Mutating a nanobody against a Streptomyces acyl carrier protein

The target is an acyl carrier protein from Streptomyces.

Target sequence: MSETGSIEESVREIIADVLGADPADIPADQALAALGWDSMNSMEALVRLEKQFSVDLDLRSFHAAYTVTDMVALVEKF

Starting nanobody, numbered sequentially rather than by an antibody scheme: QVQLVESGGGVVQPGRSLRLSCAASGFTSIIVAWGWYRQAPGKQRELVASITVSEGIINYADSVKGRFTISRDNSKNTMYLQMNSLKPEDTAVYYCATFARDSSTGRYAHHWGQGTQVTVSS

In silico complex, binder last:
Amino acid sequence: MSETGSIEESVREIIADVLGADPADIPADQALAALGWDSMNSMEALVRLEKQFSVDLDLRSFHAAYTVTDMVALVEKF
Amino acid sequence: QVQLVESGGGVVQPGRSLRLSCAASGFTSIIVAWGWYRQAPGKQRELVASITVSEGIINYADSVKGRFTISRDNSKNTMYLQMNSLKPEDTAVYYCATFARDSSTGRYAHHWGQGTQVTVSS
């Protein structure tokens, strides 16, 4: 029941590593585009999240995600 | 030894077109996505267009939608950017990039070209 926080932290860590940023500087509701996030970053994050969580993410849905919270929601479907 | 070679840059007047090419060679990697980035003096590098290899999903920056078209030739390991209706704001160094998986290690990495200058001025 509390795994959302654990998933959120894992997602945040991956996103921060892709950006070359500190996870603490990426609030879950932060618009990632404002931090320089682009679709090539999304491809890297998708691959890493699929491996981390053993899931198959839909690329179109993932590219539409704006925030860490959005990405957590996609991962939680599994 | 991944090598990306851009070509097609130049100096053109506003409203004209240019076509950029990026040829990949020396690859022992599987390319999963291609991108065109640009960087103007004093600005951060930005992605202008990308295409995924398997799904063919294309993304454009809002500032170039309707004017730029990304494409690739599957048989030649080459990506293109057709740039129509060029504006002075498009002046930048344009870089080809790939996101690829190394066949021997399974590791993913981005690879970059040296860049080609595009200048749009009267």

All structures and outcomes here come from computed predictions, and no affinity has been measured.

Step 1 is Ala33→Ile in the binder's CDR1, where alanine rests against Met40 on a target helix. The variant is predicted to be a stronger binder than the start, and it becomes the working design. Ile33 keeps Met40 and also reaches the target's Met43. Elsewhere, binder Ser50 and His110 lose touch with Met40, and His110 settles against target Glu44. The likely benefit is that a longer nonpolar side chain covers both methionines, which lie about a helical turn apart.

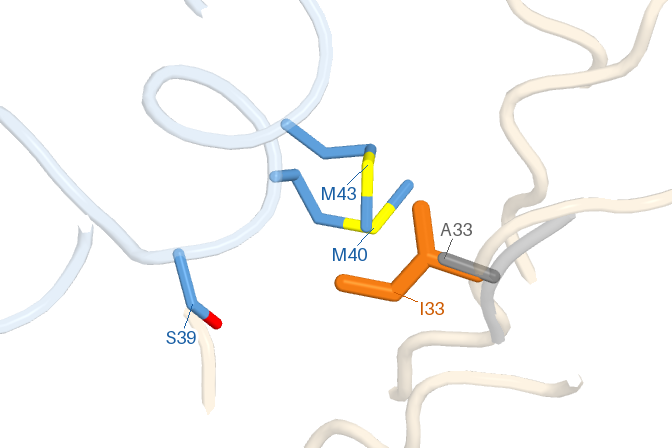
Ala33→Ile, with the old side chain in gray, the new one in orange, and target Ser39, Met40 and Met43 in blue. In every panel, a dashed line is a polar contact in that particular model; the text follows the consensus of the predictions, so the two can differ.

Step 2 is Ala97→Gly at the base of CDR3, where alanine only grazes target Met40. Compared with the working design, the mutation produces looser predicted binding, so Ala97 stays. Glycine's contact with Met40 is just as marginal, while binder Leu47 loses Met40 and Ile33 picks up target Ser39. The contacts explain little, but removing the methyl may leave the loop's base less well supported.

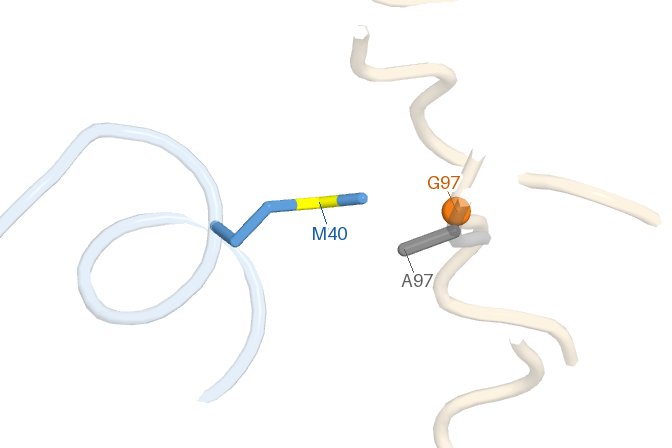
Ala97→Gly beside the target's Met40.

Step 3 is Phe99→Trp in CDR3, whose phenyl ring lies across target Met43, Glu44 and Val47. Modelled binding comes out about level with the working design, and Phe99 is retained. Tryptophan covers the same residues. Binder Val32, Ile33 and Ser50 gain contact with target Leu59, Ser39 and Met40 respectively, but binder Tyr37 loses its hydrogen bond and packing with target Asp38, and Ser50 its hydrogen bond to Ser39. The bigger ring seems to fit through a rearrangement whose gains and losses cancel.

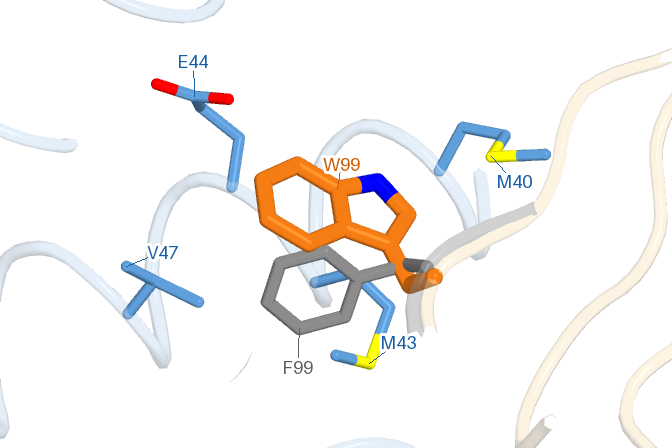
Phe99→Trp with target Met40, Met43, Glu44 and Val47, the old binder overlaid on the new pose.

Step 4 looks at Glu55→Tyr in CDR2, where glutamate leans on target Leu59. The predicted effect is reduced binding, and the mutation is dropped. Tyrosine still meets Leu59, binder Ile33 gains target Ser39, and binder Asn59 forms a hydrogen bond to that serine, so the contacts don't account for the decline. Perhaps the negative charge is useful with the target's Arg60 nearby.

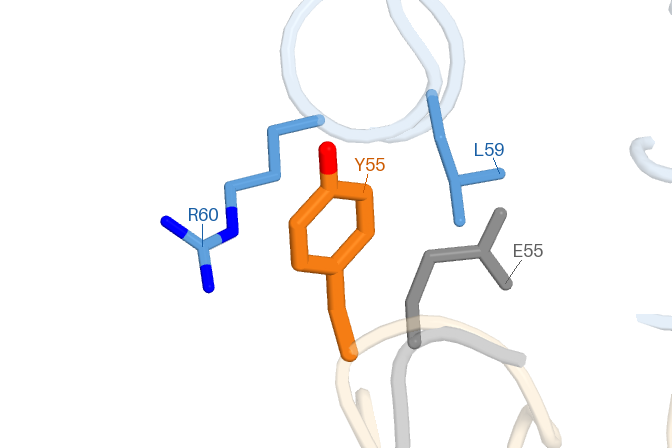
Glu55→Tyr near target Leu59 and Arg60.

Step 5 is Ile33→Gln, replacing the CDR1 side chain that spans target Met40 and Met43. According to the prediction, this variant binds about as well as the working design, which keeps Ile33. Glutamine touches both methionines and adds a hydrogen bond to the backbone of target Ser39. That bond may roughly repay the cost of taking a polar amide out of water.

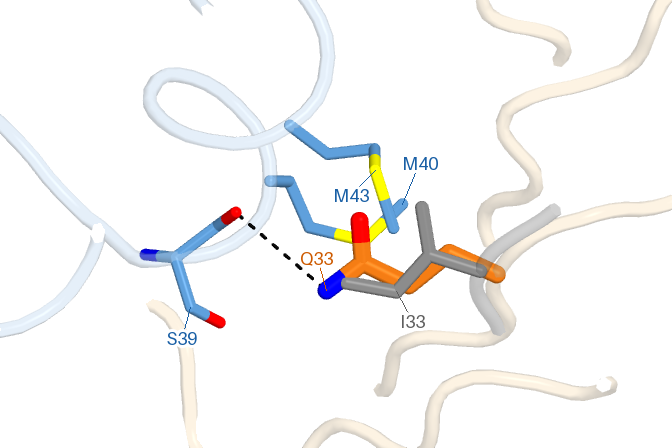
Ile33→Gln with target Ser39, Met40 and Met43.

Step 6 is Val32→Leu in CDR1, where valine touches target Met43. The variant is a stronger predicted binder and takes over as the working design. Leucine has the same partner, and neighboring Ile33 now meets target Ser39. Since that serine contact also appears in variants that bring no improvement, the likelier explanation is that leucine's extra reach gives a snugger fit against the methionine.

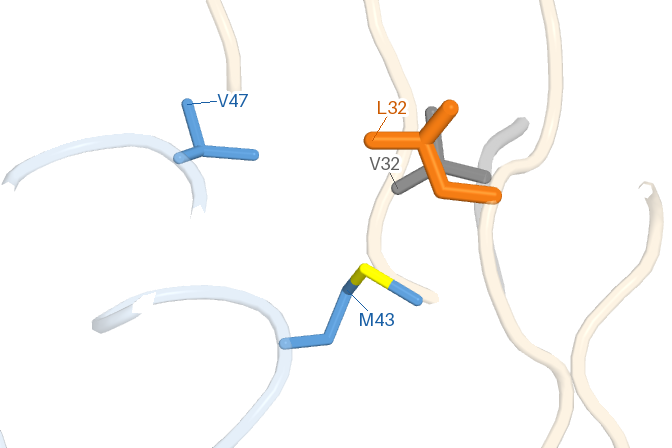
Val32→Leu alongside target Met43 and Val47.

Step 7 is Leu32→Tyr, putting an aromatic ring at that same contact with target Met43. This produces looser computed binding than the working design, so leucine remains. Tyrosine reaches target Val47 as well as Met43, but binder Phe99 loses Met43 and Tyr37 no longer lies against target Asp38. Binder Arg101 also ends up close to target Lys51, another positive charge. The ring probably crowds its neighbors, which suggests a limit to the useful size here.

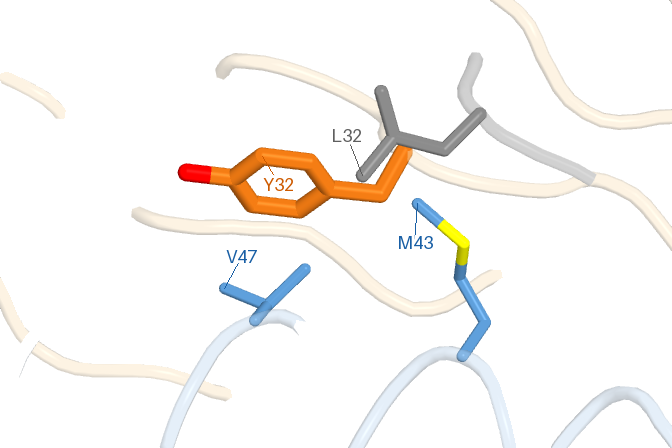
Leu32→Tyr alongside target Met43 and Val47.

Step 8 is Tyr108→Ile in CDR3, where tyrosine sits against target Val47. Binding is expected to be far looser than for the working design, and Tyr108 is kept. The variant cannot be placed reliably on the target, so there are no new contacts to trust. Hydrophobicity alone appears insufficient, and the ring's reach or flat shape may be needed to meet Val47 or support the loop.

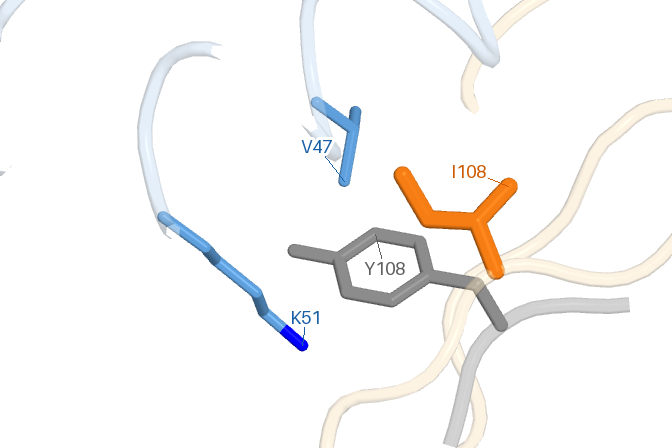
Tyr108→Ile overlaid on the earlier design's pose, with target Val47 and Lys51.

Step 9 looks at Ser50→Arg in CDR2, where serine hydrogen-bonds to target Ser39. The prediction is a sharp reduction in binding, and the mutation is discarded. No dependable binding geometry emerges. A plausible reading is that the small hydroxyl sits close to the target helix, where a long, charged arginine has too little room.

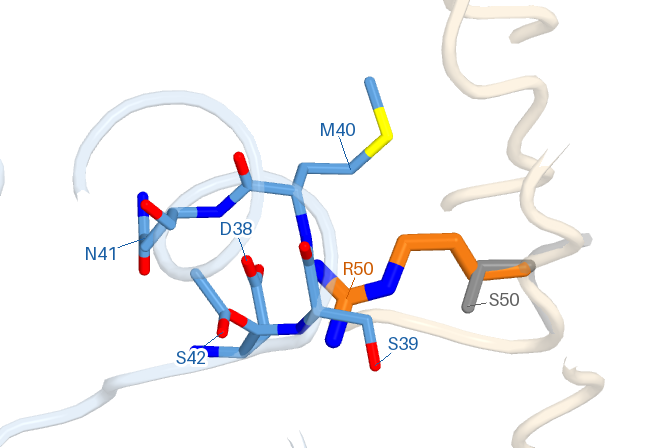
Ser50→Arg overlaid on the earlier design's pose, with target residues Asp38 through Ser42.

Step 10 is Ile57→Asp in CDR2, where isoleucine nestles against target Leu59 and Arg60. In the prediction, this variant binds worse than the working design, so Ile57 stays. Aspartate keeps contact with Arg60 and forms a salt bridge to it, but gives up Leu59. Salt bridges near solvent often yield little because both partners are already well hydrated, and this one apparently doesn't cover the lost nonpolar contact.

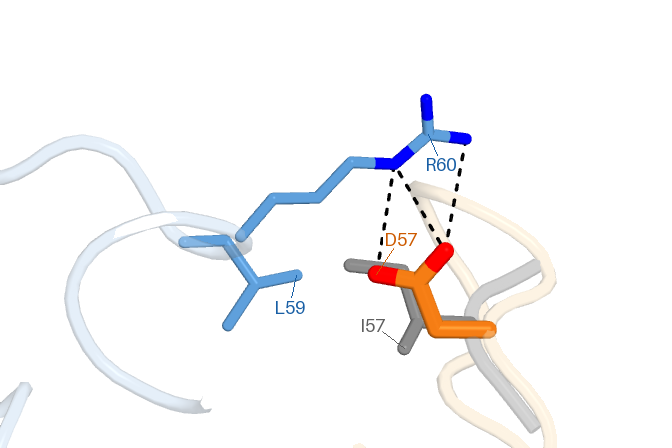
Ile57→Asp with target Leu59 and Arg60.

Step 11 is Ser50→Leu, a nonpolar replacement for the CDR2 hydrogen-bond partner of target Ser39. The variant is predicted to be a much weaker binder than the working design and is set aside. Its placement on the target is uncertain. Leucine and arginine differ chemically, but both are much larger than serine and lack its hydroxyl. Bulk may matter more, since step 3 loses this hydrogen bond without a net penalty, though these mutations don't separate the effects.

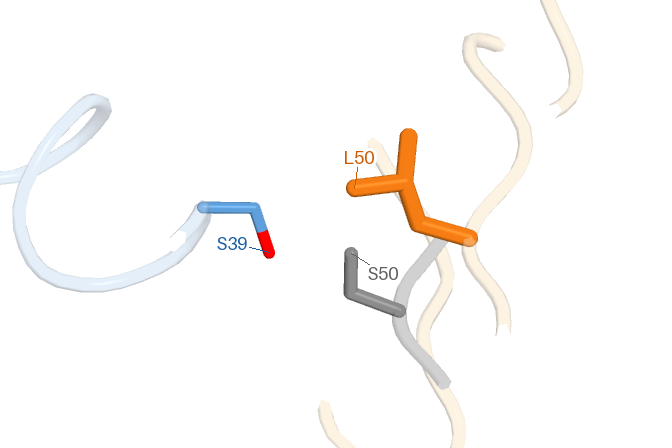
Ser50→Leu next to the target's Ser39.

Step 12 is Ile33→Val, trimming a carbon from the CDR1 residue that now touches target Ser39, Met40 and Met43. Against the working design, this produces far looser modelled binding, and isoleucine is retained. The model settles on no trustworthy complex. Reach may contribute, as isoleucine and glutamine both extend to Met43. Still, the even smaller alanine supports a defined interface in the starting design, which has Val32, so the size of this drop is unexplained.

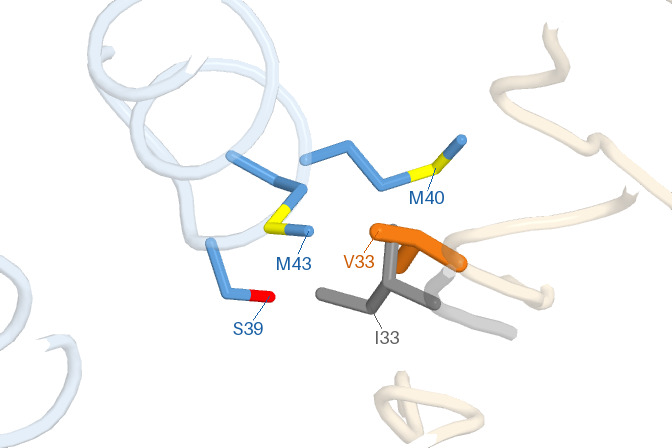
Ile33→Val with target Ser39, Met40 and Met43.

Step 13 is Phe99→Met, exchanging the CDR3 ring over target Met43, Glu44 and Val47 for a flexible chain. Predicted binding comes out much looser than for the working design, which keeps phenylalanine. Methionine touches the very same residues, so the list of partners offers no explanation. Given that tryptophan is tolerated, the likely requirement is a broad, rigid aromatic face against the helix.

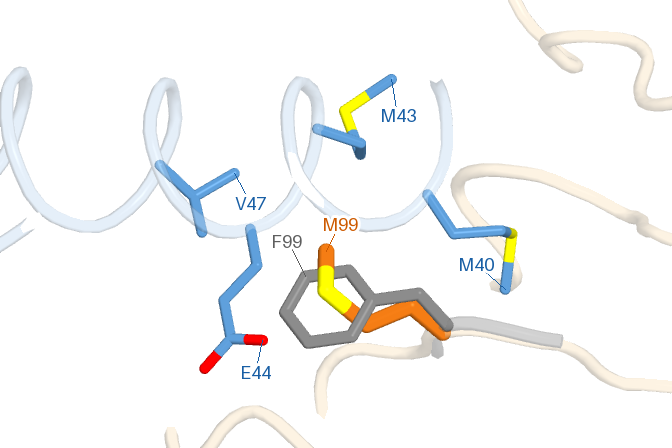
Phe99→Met with target Met40, Met43, Glu44 and Val47.

Step 14 looks at Tyr108→Asp, at the CDR3 contact with target Val47. The computed effect is greatly reduced binding, so tyrosine stays. The bound arrangement is too uncertain to read contacts from. A short carboxylate is a poor partner for valine, but because nonpolar isoleucine also fares badly, loss of the tyrosine ring is the more plausible shared cause.

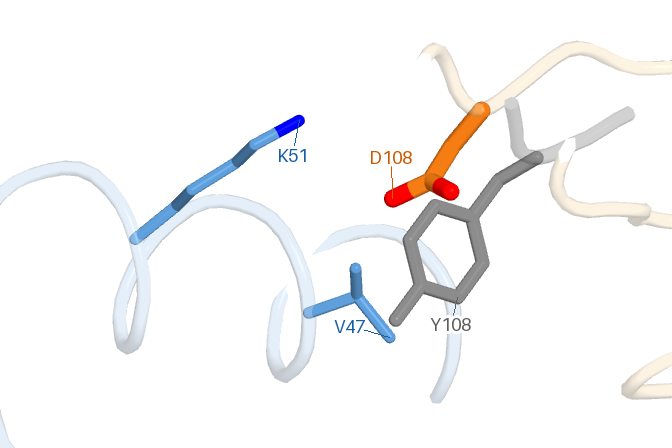
Tyr108→Asp near target Val47 and Lys51.

Step 15 is Gly56→Asp in CDR2, where glycine makes no consistent contact with the target. According to the prediction, the variant binds better than the working design, and it is carried forward. Aspartate has no consistent partner either, so direct contacts don't explain the gain. It may restrict a flexible loop, helping to position binder Glu55 and Ile57, or feel a longer-range attraction to target Arg60.

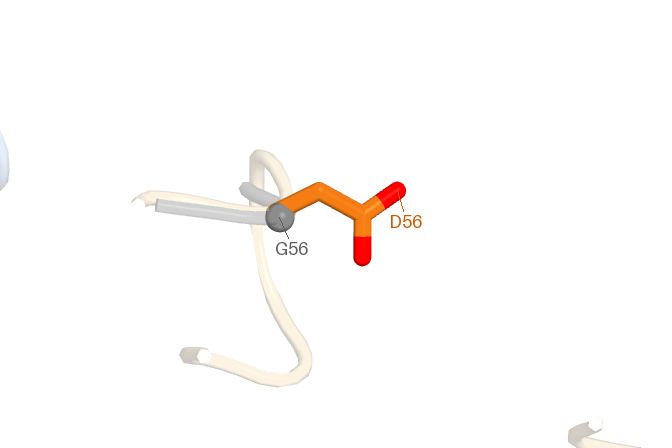
Gly56→Asp, with no target residue near enough to show.

Step 16 is Glu55→Ile, changing the adjacent CDR2 residue that rests on target Leu59. The variant is a weaker predicted binder than the working design, and Glu55 remains. Isoleucine touches both Leu59 and Arg60 of the target, and binder Thr52 gains a hydrogen bond to target His63. However, Thr52 loses target Met43, binder Leu47 loses target Met40, and binder Ser50 no longer hydrogen-bonds to target Ser39. With tyrosine also worse here, glutamate's charge or polarity seems more useful than added nonpolar surface.

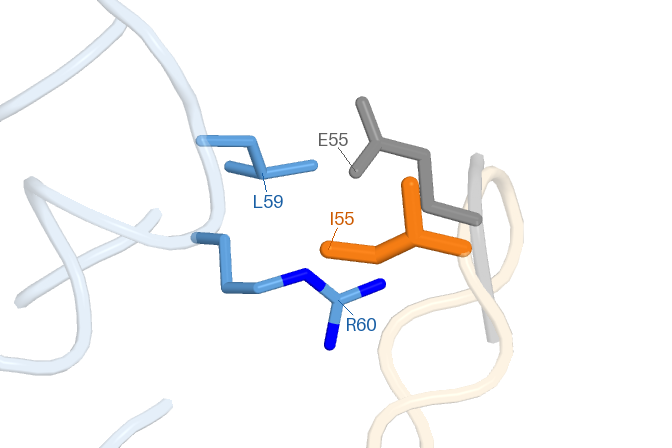
Glu55→Ile near target Leu59 and Arg60.

Step 17 is Gly35→Val in CDR1, where glycine just brushes target Met40. The mutation produces predicted binding roughly equivalent to the working design's and is not adopted. Valine makes firmer contact with Met40 while binder Leu47 loses its own, so one nonpolar contact probably just replaces another.

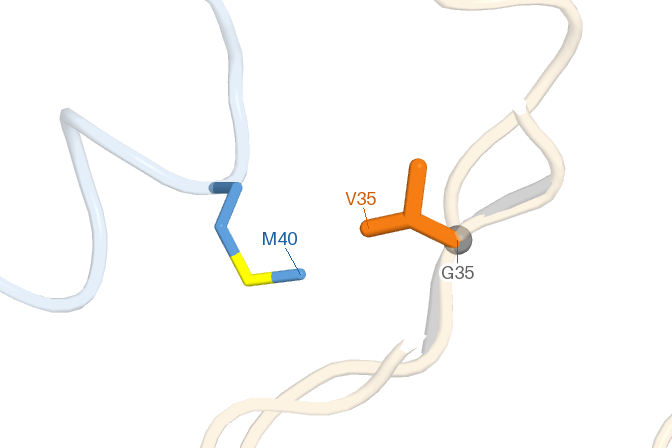
Gly35→Val beside the target's Met40.

The best design overall is the one from step 15, Val32→Leu/Ala33→Ile/Gly56→Asp. It is predicted to bind far better than the start, and its interface is modelled with confidence.

Its sequence: QVQLVESGGGVVQPGRSLRLSCAASGFTSIILIWGWYRQAPGKQRELVASITVSEDIINYADSVKGRFTISRDNSKNTMYLQMNSLKPEDTAVYYCATFARDSSTGRYAHHWGQGTQVTVSS

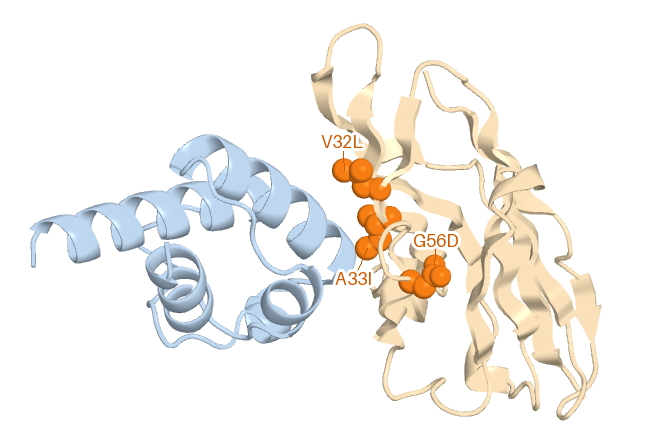
The whole final complex, with the target in pale blue, the binder in pale orange, and side chains that differ from the start as orange spheres.

For this target, the predictions favor a binder that covers the helical patch of Met40, Met43 and Val47 with well-fitted nonpolar side chains. On the binder, that means leucine at 32, ahead of both smaller valine and larger tyrosine, and enough reach at 33 to span both methionines, which isoleucine or glutamine supplies. Position 99 does best with an aromatic ring, either phenylalanine or tryptophan, and 108 with tyrosine.

Around that patch, the best model has hydrogen bonds from binder Tyr37 to target Asp38, from binder Ser50 and Asn59 to target Ser39, and from binder His110 to target Glu44. Of these positions only 50 is varied, and small, polar serine is strongly preferred to the bulky alternatives. Near the target's Leu59 and Arg60, the predictions favor a CDR2 with nonpolar Ile57 in contact, glutamate at 55 and aspartate at 56, although Asp56 has no steady partner.

The changes to avoid, on these predictions, are bulk at binder position 50, loss of the ring at 99 or 108, valine at 33, glycine at 97, hydrophobic replacements at 55, and trading the nonpolar contact at 57 for a salt bridge.